# Mutating a nanobody against a Brevibacillus LpdD-like protein

The target is the LpdD-like chaperone-like domain-containing protein from Brevibacillus.

Target sequence: MKKRPFNIEVRRQMMGDDIVYLIGGGVVHIGAVATAYWQDEQVKVELITLPGHKEDQLALECASLACEHQKCTVTAIVGIHIDQASKEEIMLAVKTAREAMHEELFGETK

Starting nanobody (VHH), numbered sequentially rather than by an antibody scheme: QVQLQESGGGLVQAGGSLRLSCAASGSKRRFPLMGWYRQAPGKQREFVAISIGNSTVYAGSVKGRFTISRDNAKNTVYLQMNSLEPEDTAVYYCNVVDYVDEYWGQGTQVTVSA

Backbone model:
Amino acid sequence: MKKRPFNIEVRRQMMGDDIVYLIGGGVVHIGAVATAYWQDEQVKVELITLPGHKEDQLALECASLACEHQKCTVTAIVGIHIDQASKEEIMLAVKTAREAMHEELFGETK
Amino acid sequence: QVQLQESGGGLVQAGGSLRLSCAASGSKRRFPLMGWYRQAPGKQREFVAISIGNSTVYAGSVKGRFTISRDNAKNTVYLQMNSLEPEDTAVYYCNVVDYVDEYWGQGTQVTVSA
């Protein structure tokens, strides 16, 4: 398993034909949840954001991209917390999370 | 380097309309995800709308009133905002995600007066 900054990890769990993605890092928790589903040849999404956290963008991106690609219901749960993070650390964590999400959704990237 | 330029903000009365534009320059490639976020004073930045593939996604608070569209030839994303309410007052930010990199505009102010 590839080791990532802040121990960021994406795990995929199937629920029948539908998918749950768990995206965690640092002190893992639940910061945002997005559920995307395929309807009328479009992605539809519902997003839950918990106070004080910005993981909503990652959850929205993961669920939307996966639903567009797989045409099934996808829930993405994101919780990445880094104590006293600098702006640079936050940017690296977000970039790392996106890399991990893309590897899980579309396979390994070079 | 990718640069984002927002325009179209301003002051409008409740019930009015504005159209925001965001042009991405510094790259000829099309971006898979372009969208809009907003931040009101003292509040967290919140999702407004994104364009992904052939799909559009809206926050519940703007659904039916706002329409996102894009012109891929110009690498430009638009947000048509109708039936504006004072609660829509915020700085609106263009966001582009290109694989693992994200880009943000400097923001454009939208002010809706009662």

All structures and binding outcomes here are computed predictions, not measurements.

## 1. Asp98→Gly

Asp98, in the binder's CDR3, has no steady contact with the target. With glycine there, the design ranks worse than the start, which remains the incumbent.

Gly98 grazes target His102 and binder Tyr99 gains target Phe106, but Val100 loses target Lys95 and Arg98, and Ser55 its hydrogen bond to target Glu68. Glycine's flexibility may unsettle the loop.

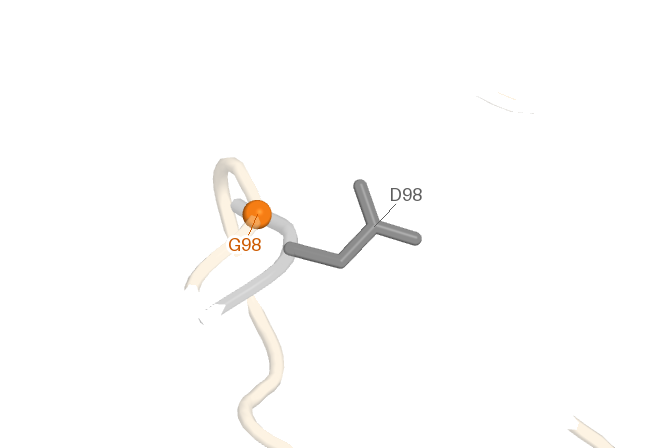
Asp98→Gly, with the old side chain gray and the new residue orange; target residues, blue in close-ups, are too distant to be drawn. The close-ups each come from a single predicted structure, whose polar contacts are dashed; the text follows the consensus of the predictions, so the two can differ.

## 2. Val97→Trp

Val97 of CDR3 rests against target Arg98. Tryptophan is predicted to impair binding severely. The complex cannot be modelled with confidence, so the new contacts are unknown. The indole may simply be too large for the space valine fills.

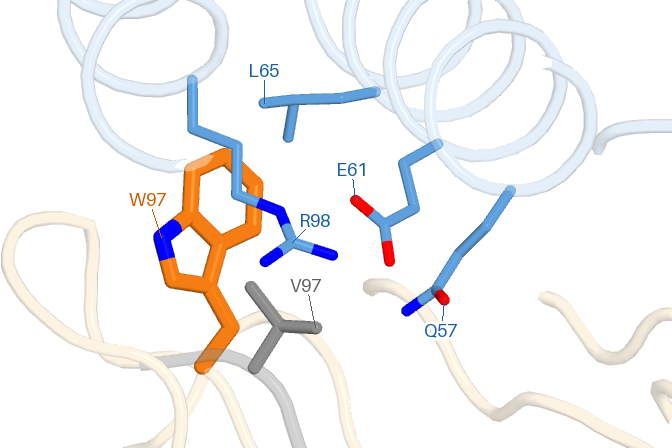
Val97→Trp, with target Gln57, Glu61, Leu65 and Arg98.

## 3. Glu102→Pro

In CDR3, Glu102 hydrogen-bonds to target Gln57 and lies along target Arg98, forming a salt bridge. The mutation is computed to be unfavorable.

Pro102 still touches Arg98 but makes neither polar interaction, and the packing of binder Val97 and Val100 shifts. Leaving the arginine without this polar partner is a likely cost, and proline may also distort the backbone.

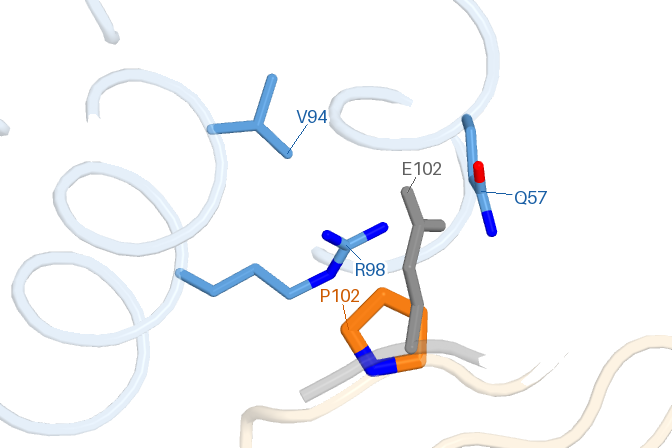
Glu102→Pro, with target Gln57, Val94 and Arg98.

## 4. Val57→Asp/Tyr99→His

Val57 in CDR2 packs against target Val43 and Val45, while Tyr99 in CDR3 meets target His102. This design ranks far worse, and no reliable binding geometry emerges. Placing a carboxylate against valines is plausibly costly, but the effects of the two mutations cannot be separated.

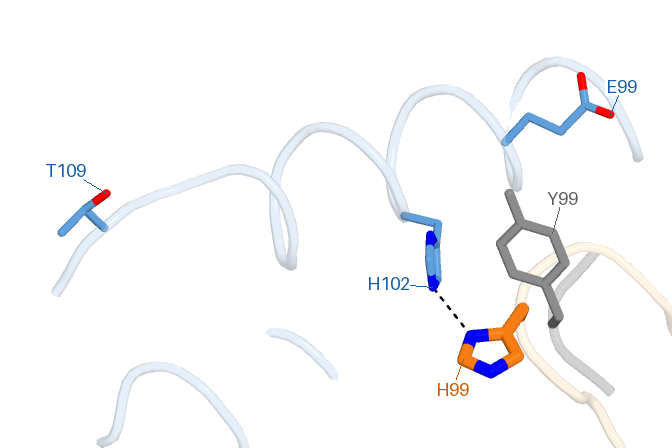
Tyr99→His, with target Glu99, His102 and Thr109.

## 5. Ile52→Leu

Ile52 of CDR2 sits on Ser64 and Leu65 in a target helix. Leucine is predicted to improve binding, and this design becomes the incumbent.

Leu52 keeps those contacts and also reaches target Glu68. Binder Asn54 gains a backbone hydrogen bond to target Gln42, although Ser55 loses its bond to Glu68 and Asp101 its salt bridge with target Lys95. Branching farther from the backbone probably lets leucine cover more of the helix.

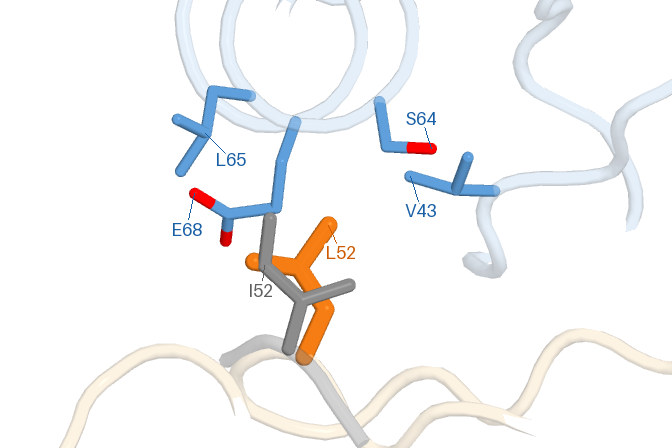
Ile52→Leu, with target Val43, Ser64, Leu65 and Glu68.

## 6. Thr56→Leu/Val100→Ala

Thr56 in CDR2 only brushes target Gln42 and Val43; Val100 in CDR3 lies against Lys95, Arg98 and Glu99 of a target helix. The pair is computed to be favorable, and both mutations are carried forward.

Leu56 stays peripheral, and Ala100 retains only Glu99. Binder Tyr99 now also reaches Glu99, and Asp101 recovers its salt bridge with Lys95, while the hydrogen bonds from Asn54 to target Gln42 and from Glu102 to target Gln57 disappear. A smaller residue may let CDR3 settle against the helix, but neither mutation is tested alone.

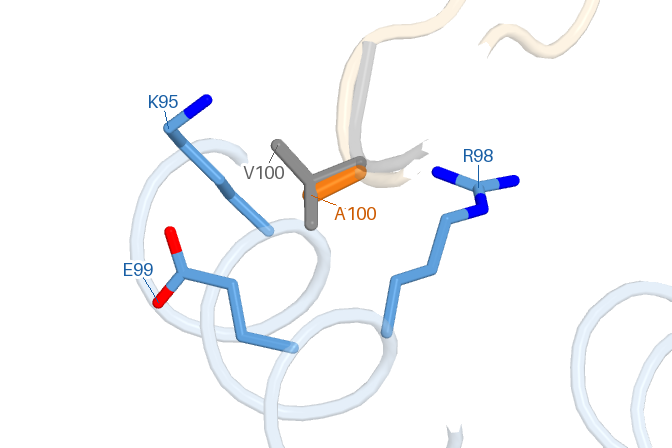
Val100→Ala, with target Lys95, Arg98 and Glu99.

## 7. Pro32→Tyr

Pro32, in CDR1, makes no consistent target contact. The tyrosine design ranks worse than the incumbent.

Tyr32 reaches target Leu65 and His102, but CDR2 rearranges its contacts. Binder Asn54 and Ser55 gain backbone hydrogen bonds to target Glu68, while Leu52 leaves that residue and Ser55 loses its packing on target Gln42 and its bond to the Val43 backbone. The ring may gain its contacts at the price of shifting CDR2.

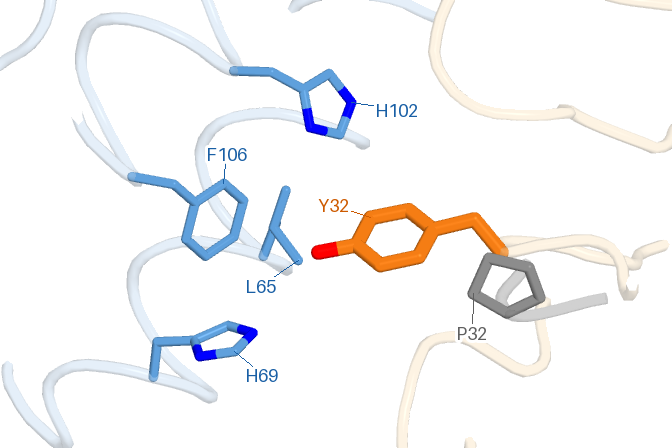
Pro32→Tyr, with target Leu65, His69, His102 and Phe106.

## 8. Asp98→Gly

In the current incumbent, CDR3's Asp98 still lacks a stable partner on the target. Here glycine is computed to be strongly unfavorable.

Gly98 again skims target His102. Binder Tyr99 loses target Glu99, and Asp101 loses its salt bridge with target Lys95. Binder Glu102 regains its bond to target Gln57 but approaches the like charge of target Glu61. Both glycine designs suggest that Asp98 helps hold the loop's shape.

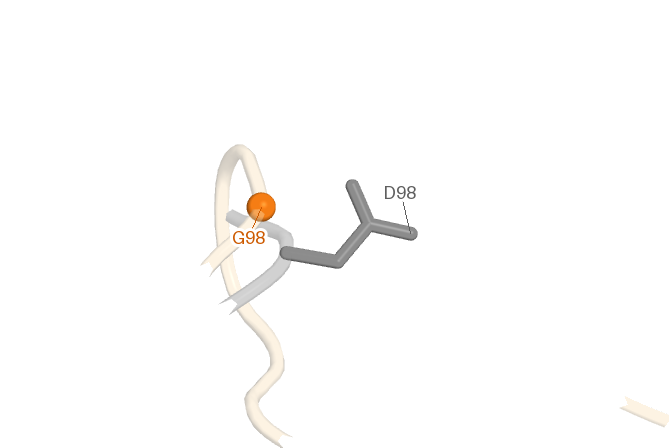
Asp98→Gly, with no target residue near enough to be drawn.

## 9. Ser55→Glu

Ser55 in CDR2 nestles against Gln42 and Val43 of a target strand and hydrogen-bonds to the Val43 backbone. Glutamate is predicted to impair binding greatly.

Glu55 keeps the packing and hydrogen bond with Val43 but loses Gln42. That modest change hardly explains so large a drop; a longer, negative side chain near target Glu68 may contribute.

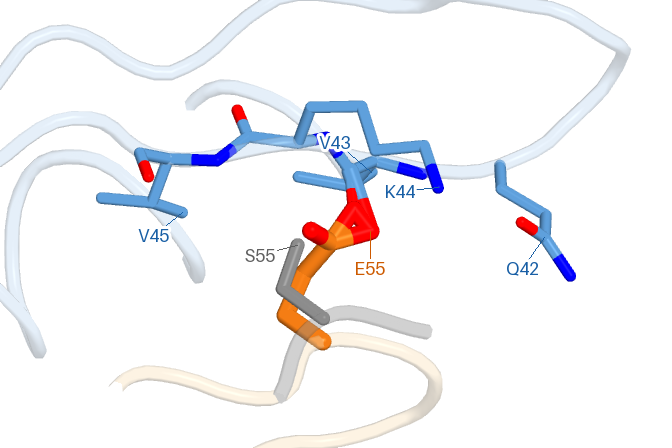
Ser55→Glu, with the old binder laid onto the new pose beside target Gln42, Val43, Lys44 and Val45.

## 10. Val57→Phe

CDR2's Val57 covers Val43 and Val45 on the same target strand. With phenylalanine, the design ranks far worse.

Phe57 keeps Val45 but trades Val43 for target Leu60. Binder Ser55 no longer packs against the strand, and Leu52 loses target Glu68. The ring probably displaces CDR2, suggesting that size matters here as well as hydrophobicity.

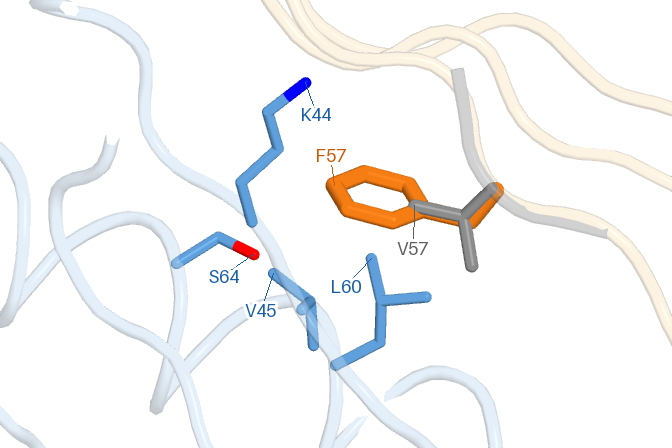
Val57→Phe, with the old binder superimposed on the new pose beside target Lys44, Val45, Leu60 and Ser64.

## 11. Leu52→Phe

Leu52 of CDR2 spans target Ser64, Leu65 and Glu68. The mutation is computed to be roughly neutral, so leucine stays.

Phe52 covers the same residues. Binder Asn54 and Ser55 gain backbone hydrogen bonds to Glu68, while Ser55 gives up target Gln42 and its bond to the Val43 backbone. Leucine and phenylalanine both reach Glu68, unlike isoleucine, which may explain their similar ranking.

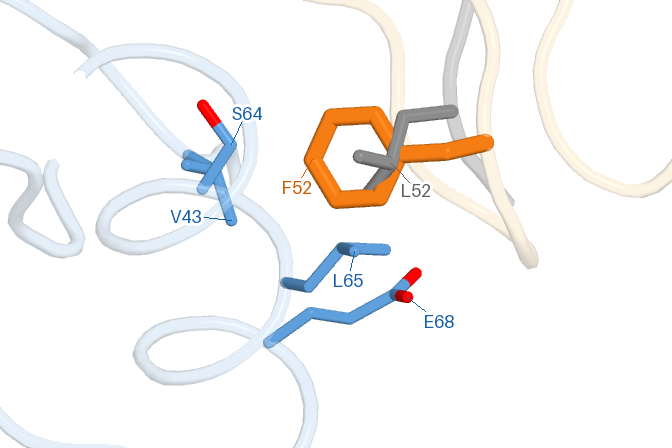
Leu52→Phe, with target Val43, Ser64, Leu65 and Glu68.

## 12. Glu102→Ser

Glu102 in CDR3 lies against target Arg98 and pairs with its charge. Serine is predicted to impair binding. Ser102 makes only glancing contact with target Gln57 and Arg98, and seems too short to bond with the arginine.

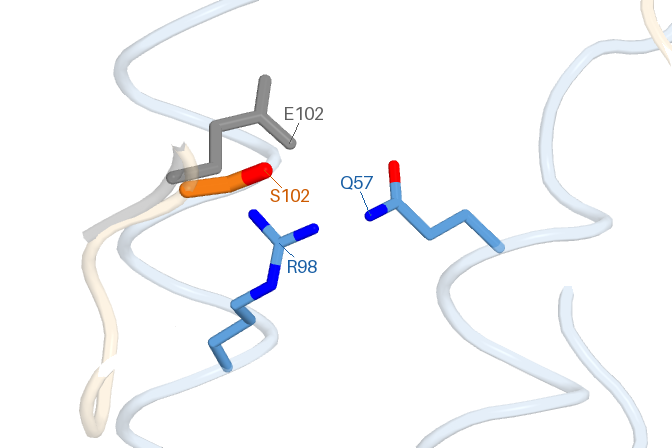
Glu102→Ser, with target Gln57 and Arg98.

## 13. Leu33→Ile

Leu33 in CDR1 contacts Glu61 on a target helix. The isoleucine design ranks better and takes over as the incumbent.

Ile33 touches target Leu65 as well as Glu61. In CDR2, Asn54 gains backbone hydrogen bonds to target Gln42 and Glu68, and Leu56 gains one to Gln42. The two side chains are the same size, so shape is the likely cause: isoleucine may fit the helix better and help seat the neighboring loop.

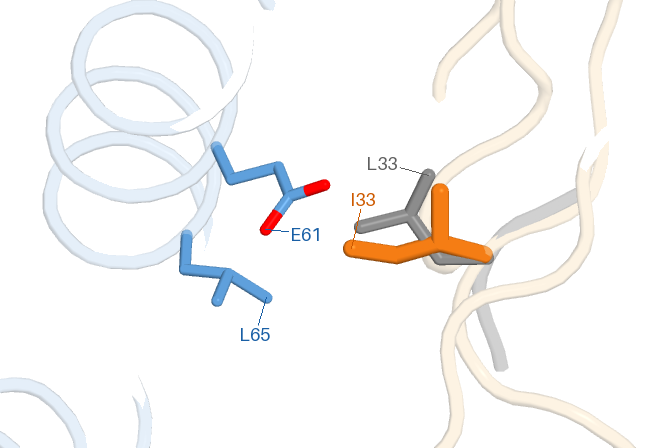
Leu33→Ile, with target Glu61 and Leu65.

## 14. Ser55→Pro

CDR2's Ser55 now packs against target Val43 and hydrogen-bonds to its backbone and to target Glu68. Proline is computed to be unfavorable.

Pro55 touches both residues but cannot donate a hydrogen bond to either. Binder Asn54 also loses its backbone bonds to the target, and Leu52 its contact with Glu68. Together with the glutamate result, this suggests that the site suits a small, neutral donor.

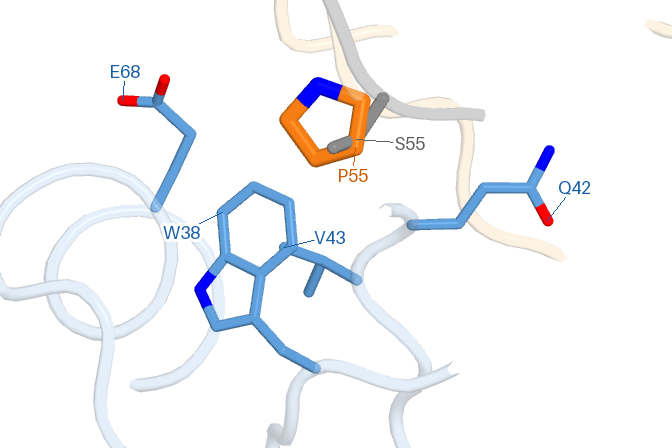
Ser55→Pro, with target Trp38, Gln42, Val43 and Glu68.

## 15. Leu56→Tyr

Leu56 in CDR2 engages target Gln42 through a backbone hydrogen bond. Predicted binding is essentially unchanged with tyrosine, and the incumbent stands.

Tyr56 lacks that bond and only skirts target Gln42 and Val43. Threonine, leucine and tyrosine all pack little here, so the side chain probably matters little.

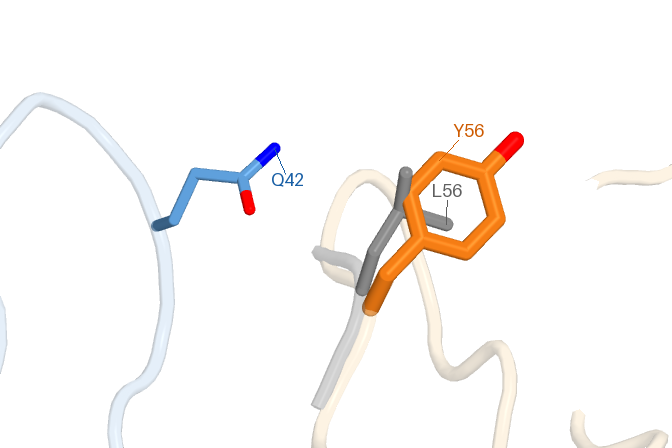
Leu56→Tyr, with target Gln42.

## 16. Val97→Ile

Val97 of CDR3 now sits against target Glu61 and Arg98. Isoleucine ranks worse. Ile97 touches the same residues, so the contacts do not explain the result. Given the tryptophan design, there may be little room for anything larger than valine.

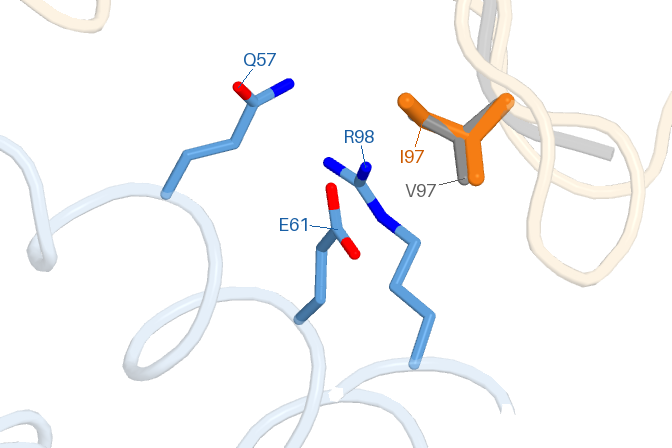
Val97→Ile, with target Gln57, Glu61 and Arg98.

## 17. Glu102→Gln

In the incumbent, CDR3's Glu102 forms salt bridges with target Lys54 and Arg98 and packs along the arginine. The glutamine design ranks about the same, so glutamate is kept.

Gln102 preserves the packing and replaces the salt bridges with hydrogen bonds to target Gln57 and Arg98. Set beside proline and serine, this implies that length and polar bonding matter more than charge.

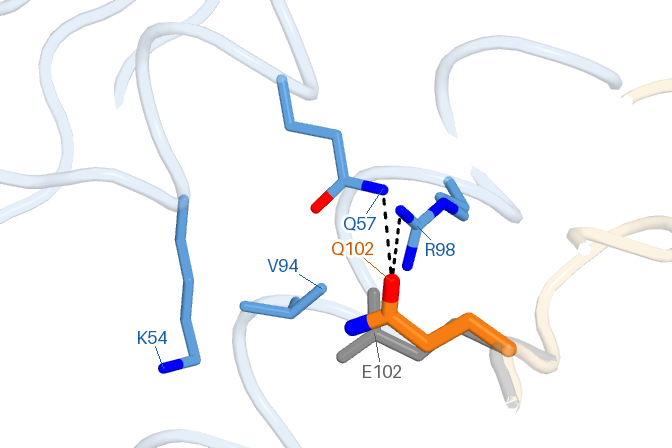
Glu102→Gln, with target Lys54, Gln57, Val94 and Arg98.

## The final design

The best design carries Leu33→Ile/Ile52→Leu/Thr56→Leu/Val100→Ala. It ranks far better than the start, and its interface is predicted with confidence.

Final sequence: QVQLQESGGGLVQAGGSLRLSCAASGSKRRFPIMGWYRQAPGKQREFVAISLGNSLVYAGSVKGRFTISRDNAKNTVYLQMNSLEPEDTAVYYCNVVDYADEYWGQGTQVTVSA

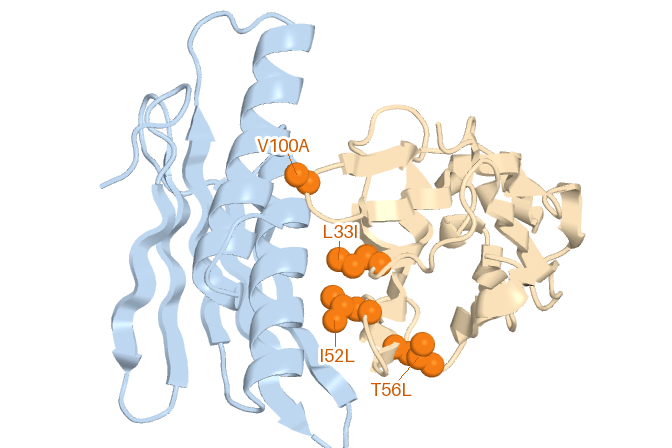
The final complex, with the target pale blue, the binder pale orange and the side chains that differ from the start as orange spheres.

## What the target wants from a binder

Along the target helix from Leu60 to Glu68, the predictions favor hydrophobic binder residues of particular shapes: isoleucine over leucine at 33, and leucine or phenylalanine at 52. Binder Phe47 and Ile50 cover target Leu60, while Tyr37, Asn95 and Trp104 surround target Gln57, though these positions are untested.

Against the target strand from Gln42 to Val45, they favor a small hydrogen-bond donor, serine, at binder position 55 and a compact valine at 57. Position 56 accepts leucine or tyrosine.

Facing the target helix from Lys95 to His102, they favor valine at binder position 97 and a long polar residue, glutamate or glutamine, at 102 to bond with target Arg98. Binder Tyr99, Ala100 and Asp101 complete this patch, with alanine supported only in combination with Leu56.

The predictions disfavor extra bulk at binder positions 57 and 97, glutamate or proline at 55, and serine or proline at 102. They also disfavor tyrosine at 32 and glycine at 98, even though the original residues there make no steady contact with the target.